A phenylalanine on a β-strand lay at the centre of the site, surrounded by small, nonpolar and charged side chains. The target was a peptidase A2 domain-containing protein from Methanomicrobia, and the binder was an 88-residue minibinder.

Target sequence: MGRVFREVKIRSNIGEDEVRALFDTGASRTFIRNDIAKKIGSLVELRRPRIATLGDGENKIKIKEGIFLEISLDDYVISTDADVSDKLAHELIIGASTMQEWGIVVDAESEKVVIKERKTSFELV

Starting binder sequence: QEEFSFFSFFEDDDDEDIFEYIKNMMKLMVDMLKDYKKRDRNRRRRRRKMRRIERSFRRFIRQLERFNGSFNDEEITKLMEEFRKLFE

Predicted complex (target, then binder):
Amino acid sequence: MGRVFREVKIRSNIGEDEVRALFDTGASRTFIRNDIAKKIGSLVELRRPRIATLGDGENKIKIKEGIFLEISLDDYVISTDADVSDKLAHELIIGASTMQEWGIVVDAESEKVVIKERKTSFELV
Amino acid sequence: QEEFSFFSFFEDDDDEDIFEYIKNMMKLMVDMLKDYKKRDRNRRRRRRKMRRIERSFRRFIRQLERFNGSFNDEEITKLMEEFRKLFE
């Protein structure tokens, strides 16, 4: 179970903010707290709220809105949709789906987030 | 079916609700691209931002392929045309 915190810059269509992100391999999806999301972007509604389970496997939250985010990890910038919740203890939780898409690996022992870069030309040698 | 996918999260939901969510998220992405093109005068920075959104937009297009008749939807057709024009 890998959980690492990092300060990140996030941006959507209205503004930007700096938040403490939890990189959580136990969560499949990416979540953002409602008060942060409303400041930086327009929210996309789900007609029917959905129940999502957090990375601890026990806490359930109702999801009725999403947002599109750009997230800056130093020089590395990623983009993802994120589920919006007002019941979230953390500002931003970056889940396994997002980390897999963008080659992000959590090293719990060193408490670091590592970026796995693609080496297309280098790999062919 | 065996990978992390958008639809595994929505498996128990109405396909219509999922389709509308995807469409509205794509609208948001197109709006962000329009704003970048209008507001951000730095061409290199603007191009990088647009390429990142393009990656997410293409992922959503692939997810739409699951829905019968998705590309017959008038709004999707318009969004795809608007997206294409932004990169001309």

Every structure and binding effect described here was predicted by computation, not measured. The binder's first two helices lay across that phenylalanine, the target's F68, while its N-terminal loop reached toward the target's R50. Each trial was built on the incumbent, the best design so far, and compared with it.

Trial 1 made the replacement F60→Q in the binder's second helix, where the phenylalanine had rested against the target's D81. Predicted binding was reduced. The glutamine hydrogen-bonded to D81, but the pose shifted and binder D13 lost its salt bridge with target R50. The ring's bulk may have seated the helix better than a hydrogen bond could.

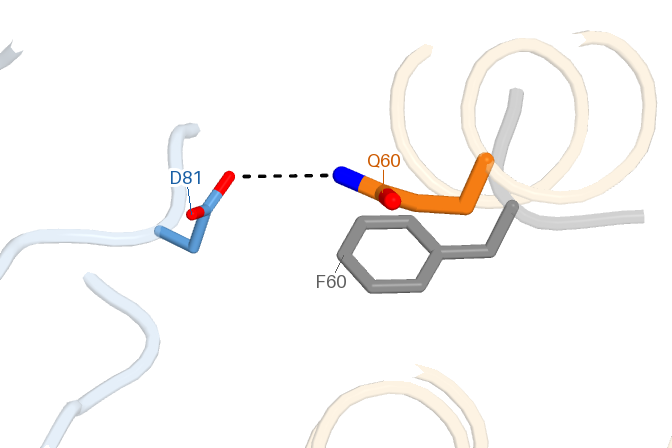
F60→Q beside target D81, with the old side chain gray, the new one orange and target residues blue. Throughout, dashed lines are the polar contacts of just the one model drawn; the text goes by what most predictions agree on, which may be fewer bonds.

In trial 2, D12→G removed a first-helix aspartate that had no steady contact with the target. The modelled interaction was about as strong as before. The glycine backbone formed a hydrogen bond to target R48, without evident benefit.

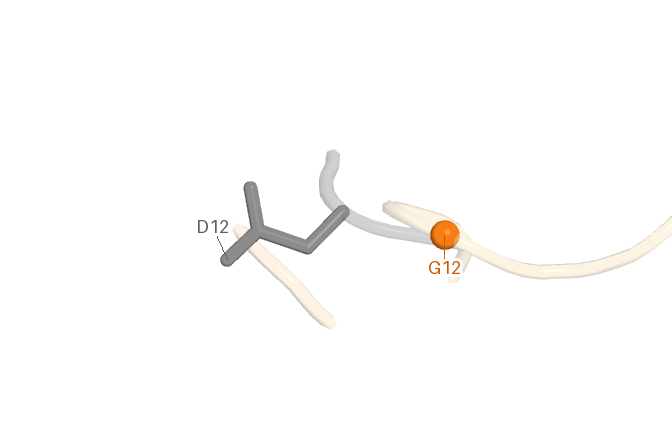
D12→G, with no target residue near enough to be drawn.

Trial 3 paired F4→L with E20→D. Binder F4, in the N-terminal loop, had touched target Q100, while E20, in the first helix, had no regular partner. The pair was predicted to be tolerated, with no gain. The leucine made no lasting contact, and the aspartate formed a salt bridge with target R47. Such exposed charge pairs compete with water and often add little.

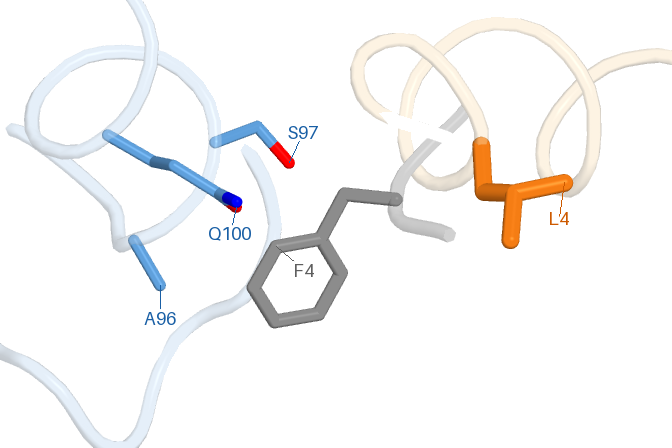
F4→L near target A96, S97 and Q100.

Trial 4 tried F4→N, putting a small amide in place of the ring that met target Q100. Predicted binding was essentially unchanged. The asparagine found no steady partner. Elsewhere, binder F9 reached target L46 and binder D35 paired with target R11, while binder Y21 lost touch with target G66.

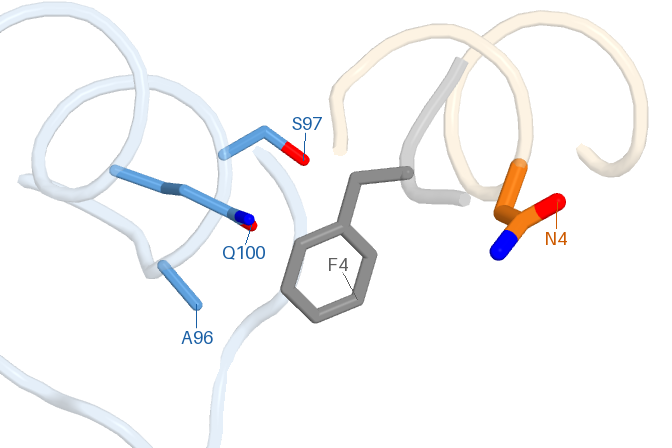
F4→N near target A96, S97 and Q100.

Trial 5 combined M29→F and M32→P in the first helix. Both methionines had lain against target F68, and M32 also touched target S12 and N13. The replacements were predicted to be severely damaging, and the binder could no longer be placed reliably. Proline may have disrupted the helix, or the rigid phenylalanine may have crowded F68; their effects were not separated.

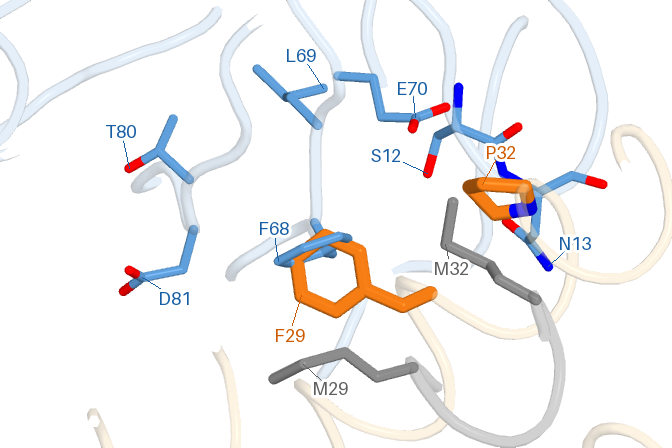
M29→F and M32→P laid onto the earlier pose, near target S12, N13, F68 and E70.

In trial 6, L28→G took away a first-helix side chain that had nestled among target N13, V44 and F68. The modelled interaction became much weaker. Glycine kept none of those contacts. It probably left a gap in the nonpolar interface, and its flexibility may also have loosened the helix.

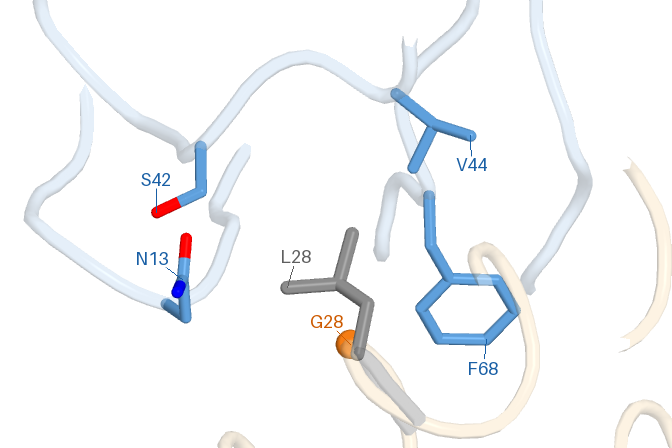
L28→G facing target N13, S42, V44 and F68.

Trial 7 introduced Y21→R, replacing a first-helix ring that had covered target V44, L46 and G66. This was predicted to impair binding. The binder took a different pose, with the arginine against target S42 and V44 and hydrogen-bonded to the L43 backbone. A flexible, charged side chain seemed a poor substitute on this largely nonpolar patch.

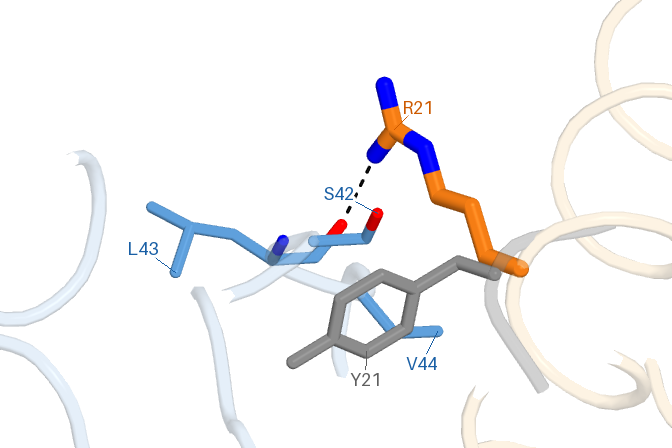
Y21→R near target S42, L43 and V44, with the old binder laid onto the new pose.

Trial 8 joined F4→L with F9→Y in the loop. Binder F4 had touched target Q100, and F9 had contacted target R29, R50 and A52, with a backbone hydrogen bond to R50. Predicted binding stayed about level. The leucine now met target S28. The tyrosine kept the ring's neighbours and hydrogen-bonded to target D83, but the backbone bond was gone, so gain and loss may have cancelled.

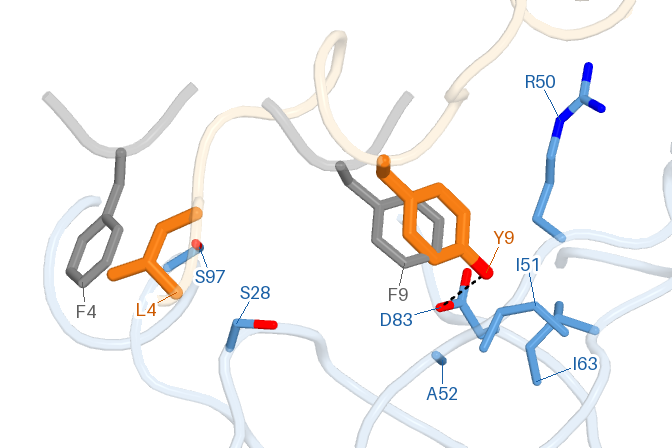
F9→Y and F4→L among target S28, R50, A52, D83 and S97.

With F4→E, trial 9 placed a negative charge where the binder's ring had met target Q100. The modelled interaction hardly changed. The glutamate had no consistent contact. Binder D35 gained a salt bridge to target R11, while binder F10 and D13 lost contacts with target R50.

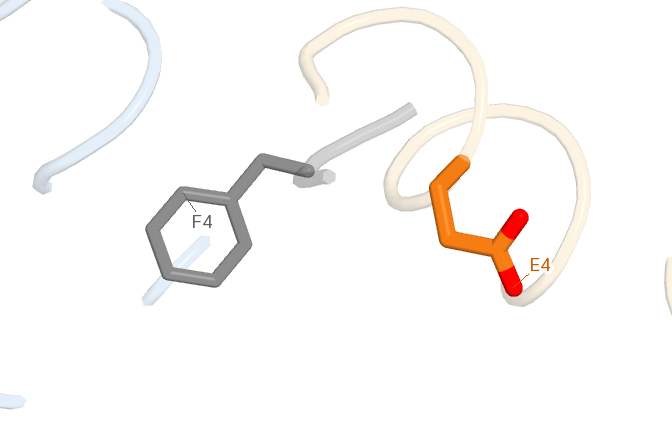
F4→E, with the old binder laid onto the new pose and no target residue near enough to be drawn.

Trial 10 exchanged the same ring beside target Q100 for a neutral amide, F4→Q. The replacement was predicted to be neutral, and the glutamine only grazed target S97. Since nonpolar, polar and charged residues all fared alike here, the original contact probably contributed little.

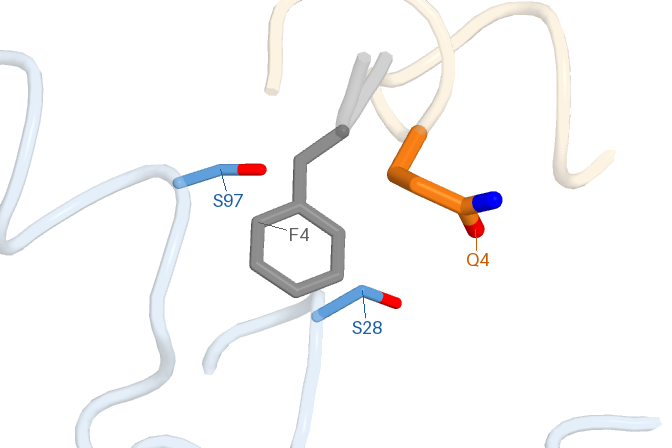
F4→Q near target S28 and S97, with the old binder laid onto the new pose.

Trial 11 tested Y21→L, an aliphatic side chain for the tyrosine over target V44, L46 and G66. Predicted binding was greatly reduced, and no dependable pose emerged. Together with the arginine result, this suggested that the patch needed the tyrosine's shape and reach, beyond hydrophobicity alone. A target glycine leaves room for a flat ring to approach the backbone.

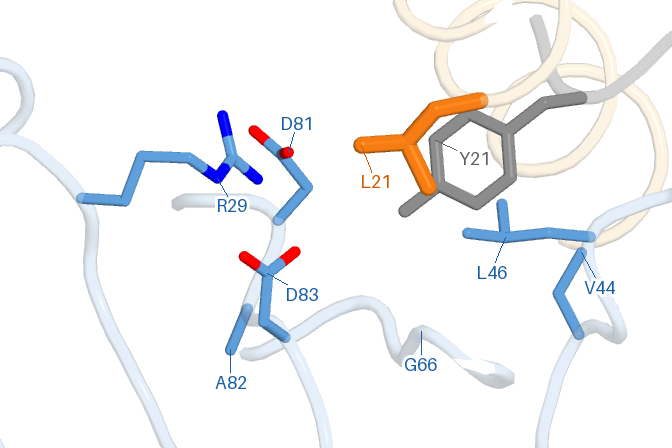
Y21→L near target V44, L46, G66 and D81.

Trial 12 brought in F10→D and M25→E. Binder F10 had leaned on target R50 from the loop, while M25, in the first helix, sat among target V44, G66, I67, F68 and D81. The modelled interaction weakened sharply, leaving the binder's placement uncertain. Burying a glutamate among nonpolar groups and beside D81 was a plausible cause, though neither replacement was tried alone.

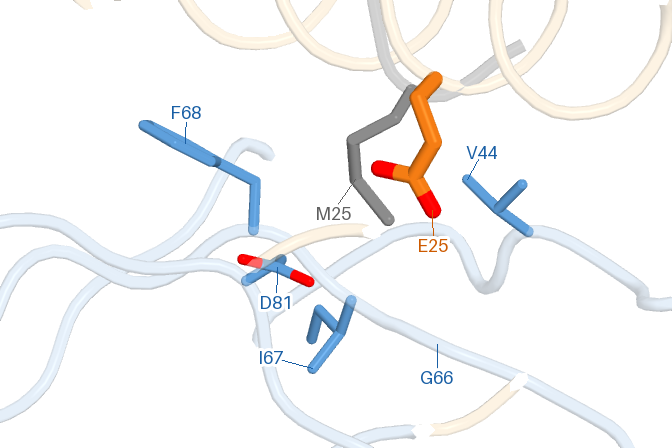
M25→E laid onto the earlier pose, among target V44, G66, I67, F68 and D81.

Trial 13 consisted of F10→M and K49→R. Binder F10 had touched target R50, and K49, in the second helix, lay close to the like-charged target R11. Predicted binding was improved, and this design became the incumbent. The methionine still touched R50, although binder D13 lost its salt bridge there. The arginine now rested against R11. Arginines can stack despite their shared charge, which may have helped, but the gain could not be assigned to either replacement.

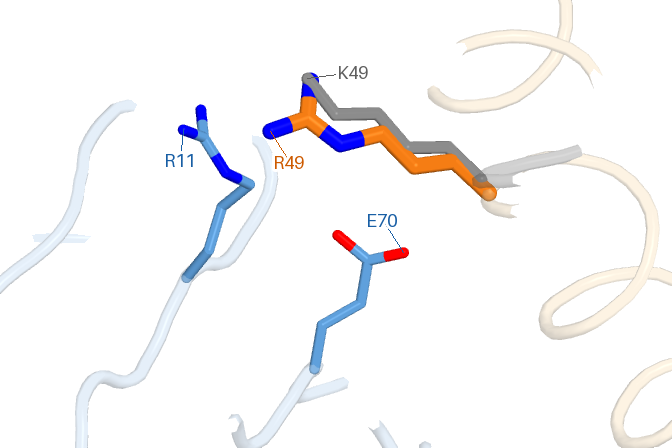
K49→R near target R11 and E70.

Trial 14 applied D13→S to a first-helix aspartate that, in the new incumbent, formed a salt bridge with target R48. Predicted binding was about the same. The serine hydrogen-bonded to target R50 and the pose shifted, bringing binder F9 against target R29, L46 and R50 while binder R52 lost a salt bridge to target E70. These peripheral contacts appeared interchangeable.

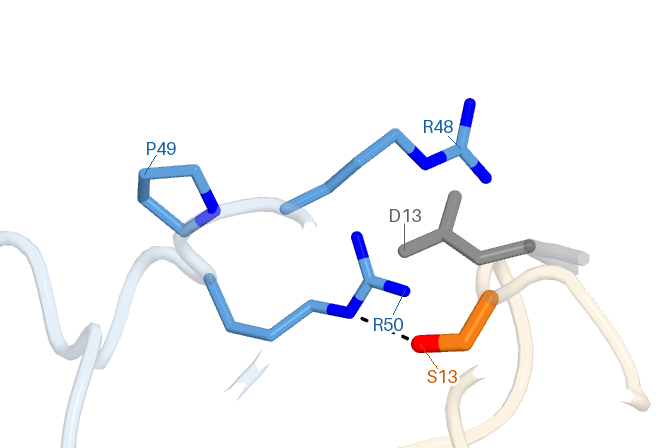
D13→S near target R48, P49 and R50.

In trial 15, R48→E reversed the charge of the binder's own R48, a second-helix residue with no steady target contact. The reversal was predicted to be tolerated, without advantage. The glutamate had no partner either, which probably explained the indifference.

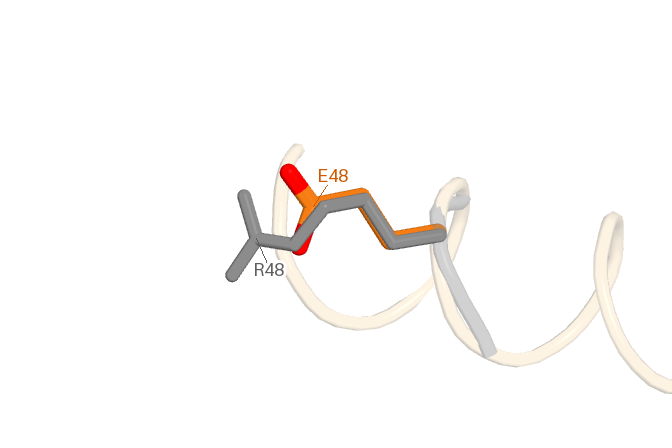
Binder R48→E, with no target residue near enough to be drawn.

Trial 16 made the replacements S5→D, D17→E, L28→V and S56→V. Binder S5, in the loop, had no regular partner. In the first helix, D17 touched target R47 and formed a salt bridge with target R48, and L28 now touched only target N13. In the second, S56 lay against target F68 and hydrogen-bonded to target S79. The modelled interaction got stronger, and the whole set was carried forward.

The longer E17 kept the salt bridge and added a hydrogen bond to the target's R48 backbone. V56 gave up the serine's hydrogen bond but set a nonpolar surface against F68 and S79. D5 only brushed target R29, and V28 lightly met target V44 and F68. Binder F9 gained contact with target R50, and binder R52 lost its backbone bond to S79. The glutamate's reach and the better cover for F68 were plausible contributors, but neither was isolated.

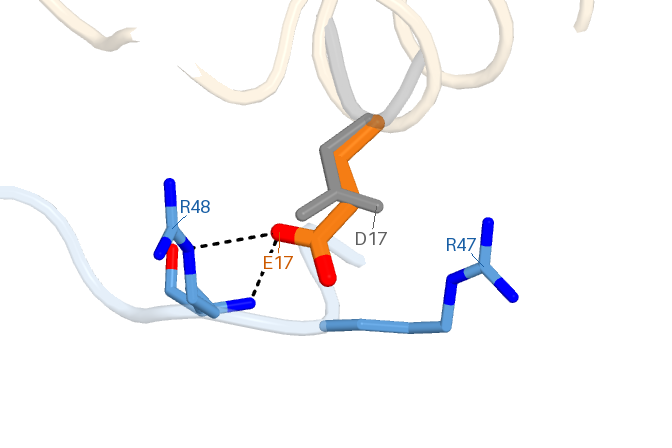
D17→E beside target R47 and R48.

Trial 17 made R59→H in the second helix, where the arginine had formed salt bridges with target D81 and E101. The replacement was predicted to impair binding. The histidine scarcely reached E101, and new contacts elsewhere, including binder N24 with target V44, did not compensate. Shorter and mostly uncharged, histidine was probably unable to link the acidic pair.

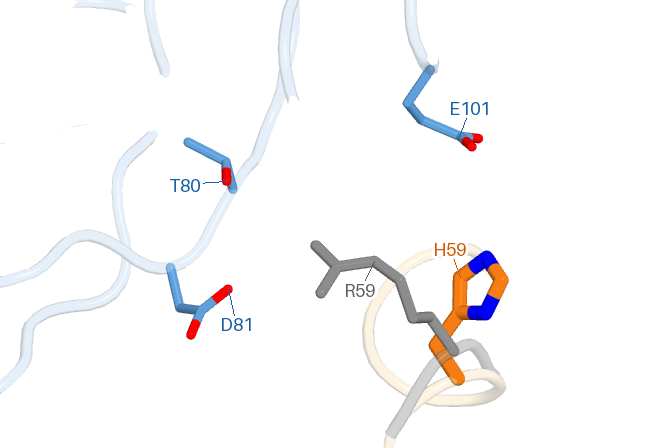
R59→H near target T80, D81 and E101.

Trial 18 tested R52→K, at a second-helix position that had touched target V77, I78 and W102. This was predicted to be advantageous, and the variant became the incumbent. The lysine stayed against W102 and hydrogen-bonded to the V77 backbone. Along the first helix, binder N24, V28 and M32 gained contacts with target V44, N13 and E70, respectively. The slimmer side chain may have let both helices settle more closely.

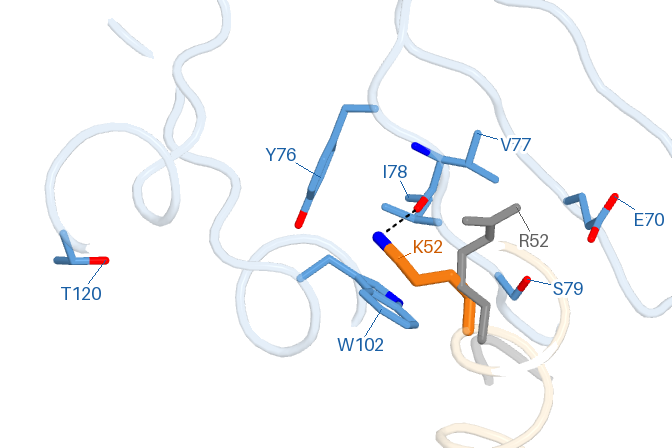
R52→K among target E70, V77, I78, S79 and W102.

The design from trial 18 was the best overall, with a confidently modelled interface and predicted binding far better than at the start. It carried S5→D, F10→M, D17→E, L28→V, K49→R, R52→K and S56→V.

Final binder sequence: QEEFDFFSFMEDDDDEEIFEYIKNMMKVMVDMLKDYKKRDRNRRRRRRRMRKIERVFRRFIRQLERFNGSFNDEEITKLMEEFRKLFE

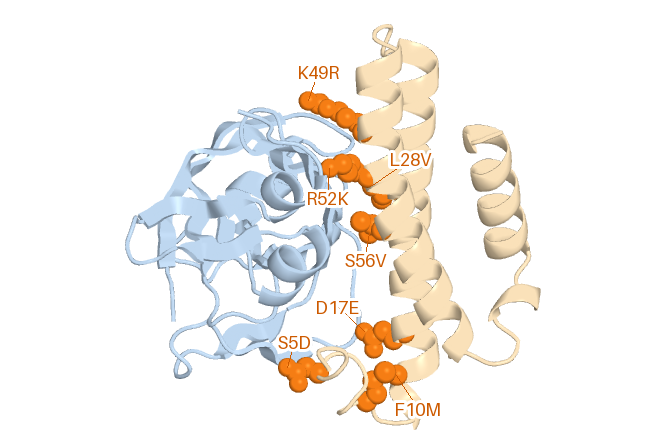
The final complex, with the target pale blue, the binder pale orange and side chains that differ from the start as orange spheres.

The predictions favored a nonpolar helical face over target F68 and V44, supplied by binder M25, M29, M32, I53 and V56. Binder position 21 did best with tyrosine across target V44, L46 and G66, and position 60 with phenylalanine against target D81. Position 28 appeared to need a side chain, with valine sufficing alongside other replacements.

Around that core, the modelled complexes favored arginine at binder position 59 for target D81 and E101, and lysine at 52 for the target's V77 backbone and W102. Glutamate at 17 suited target R47 and R48, though it was tested only in combination. Binder positions 4, 12, 13 and 48 were permissive, and extra polar contacts at the rim did not reliably improve predicted binding. The predictions argued against removing the rings at 21 and 60, glycine at 28 and histidine at 59 and, less directly, against putting proline or a buried acid in the first helix's contact face.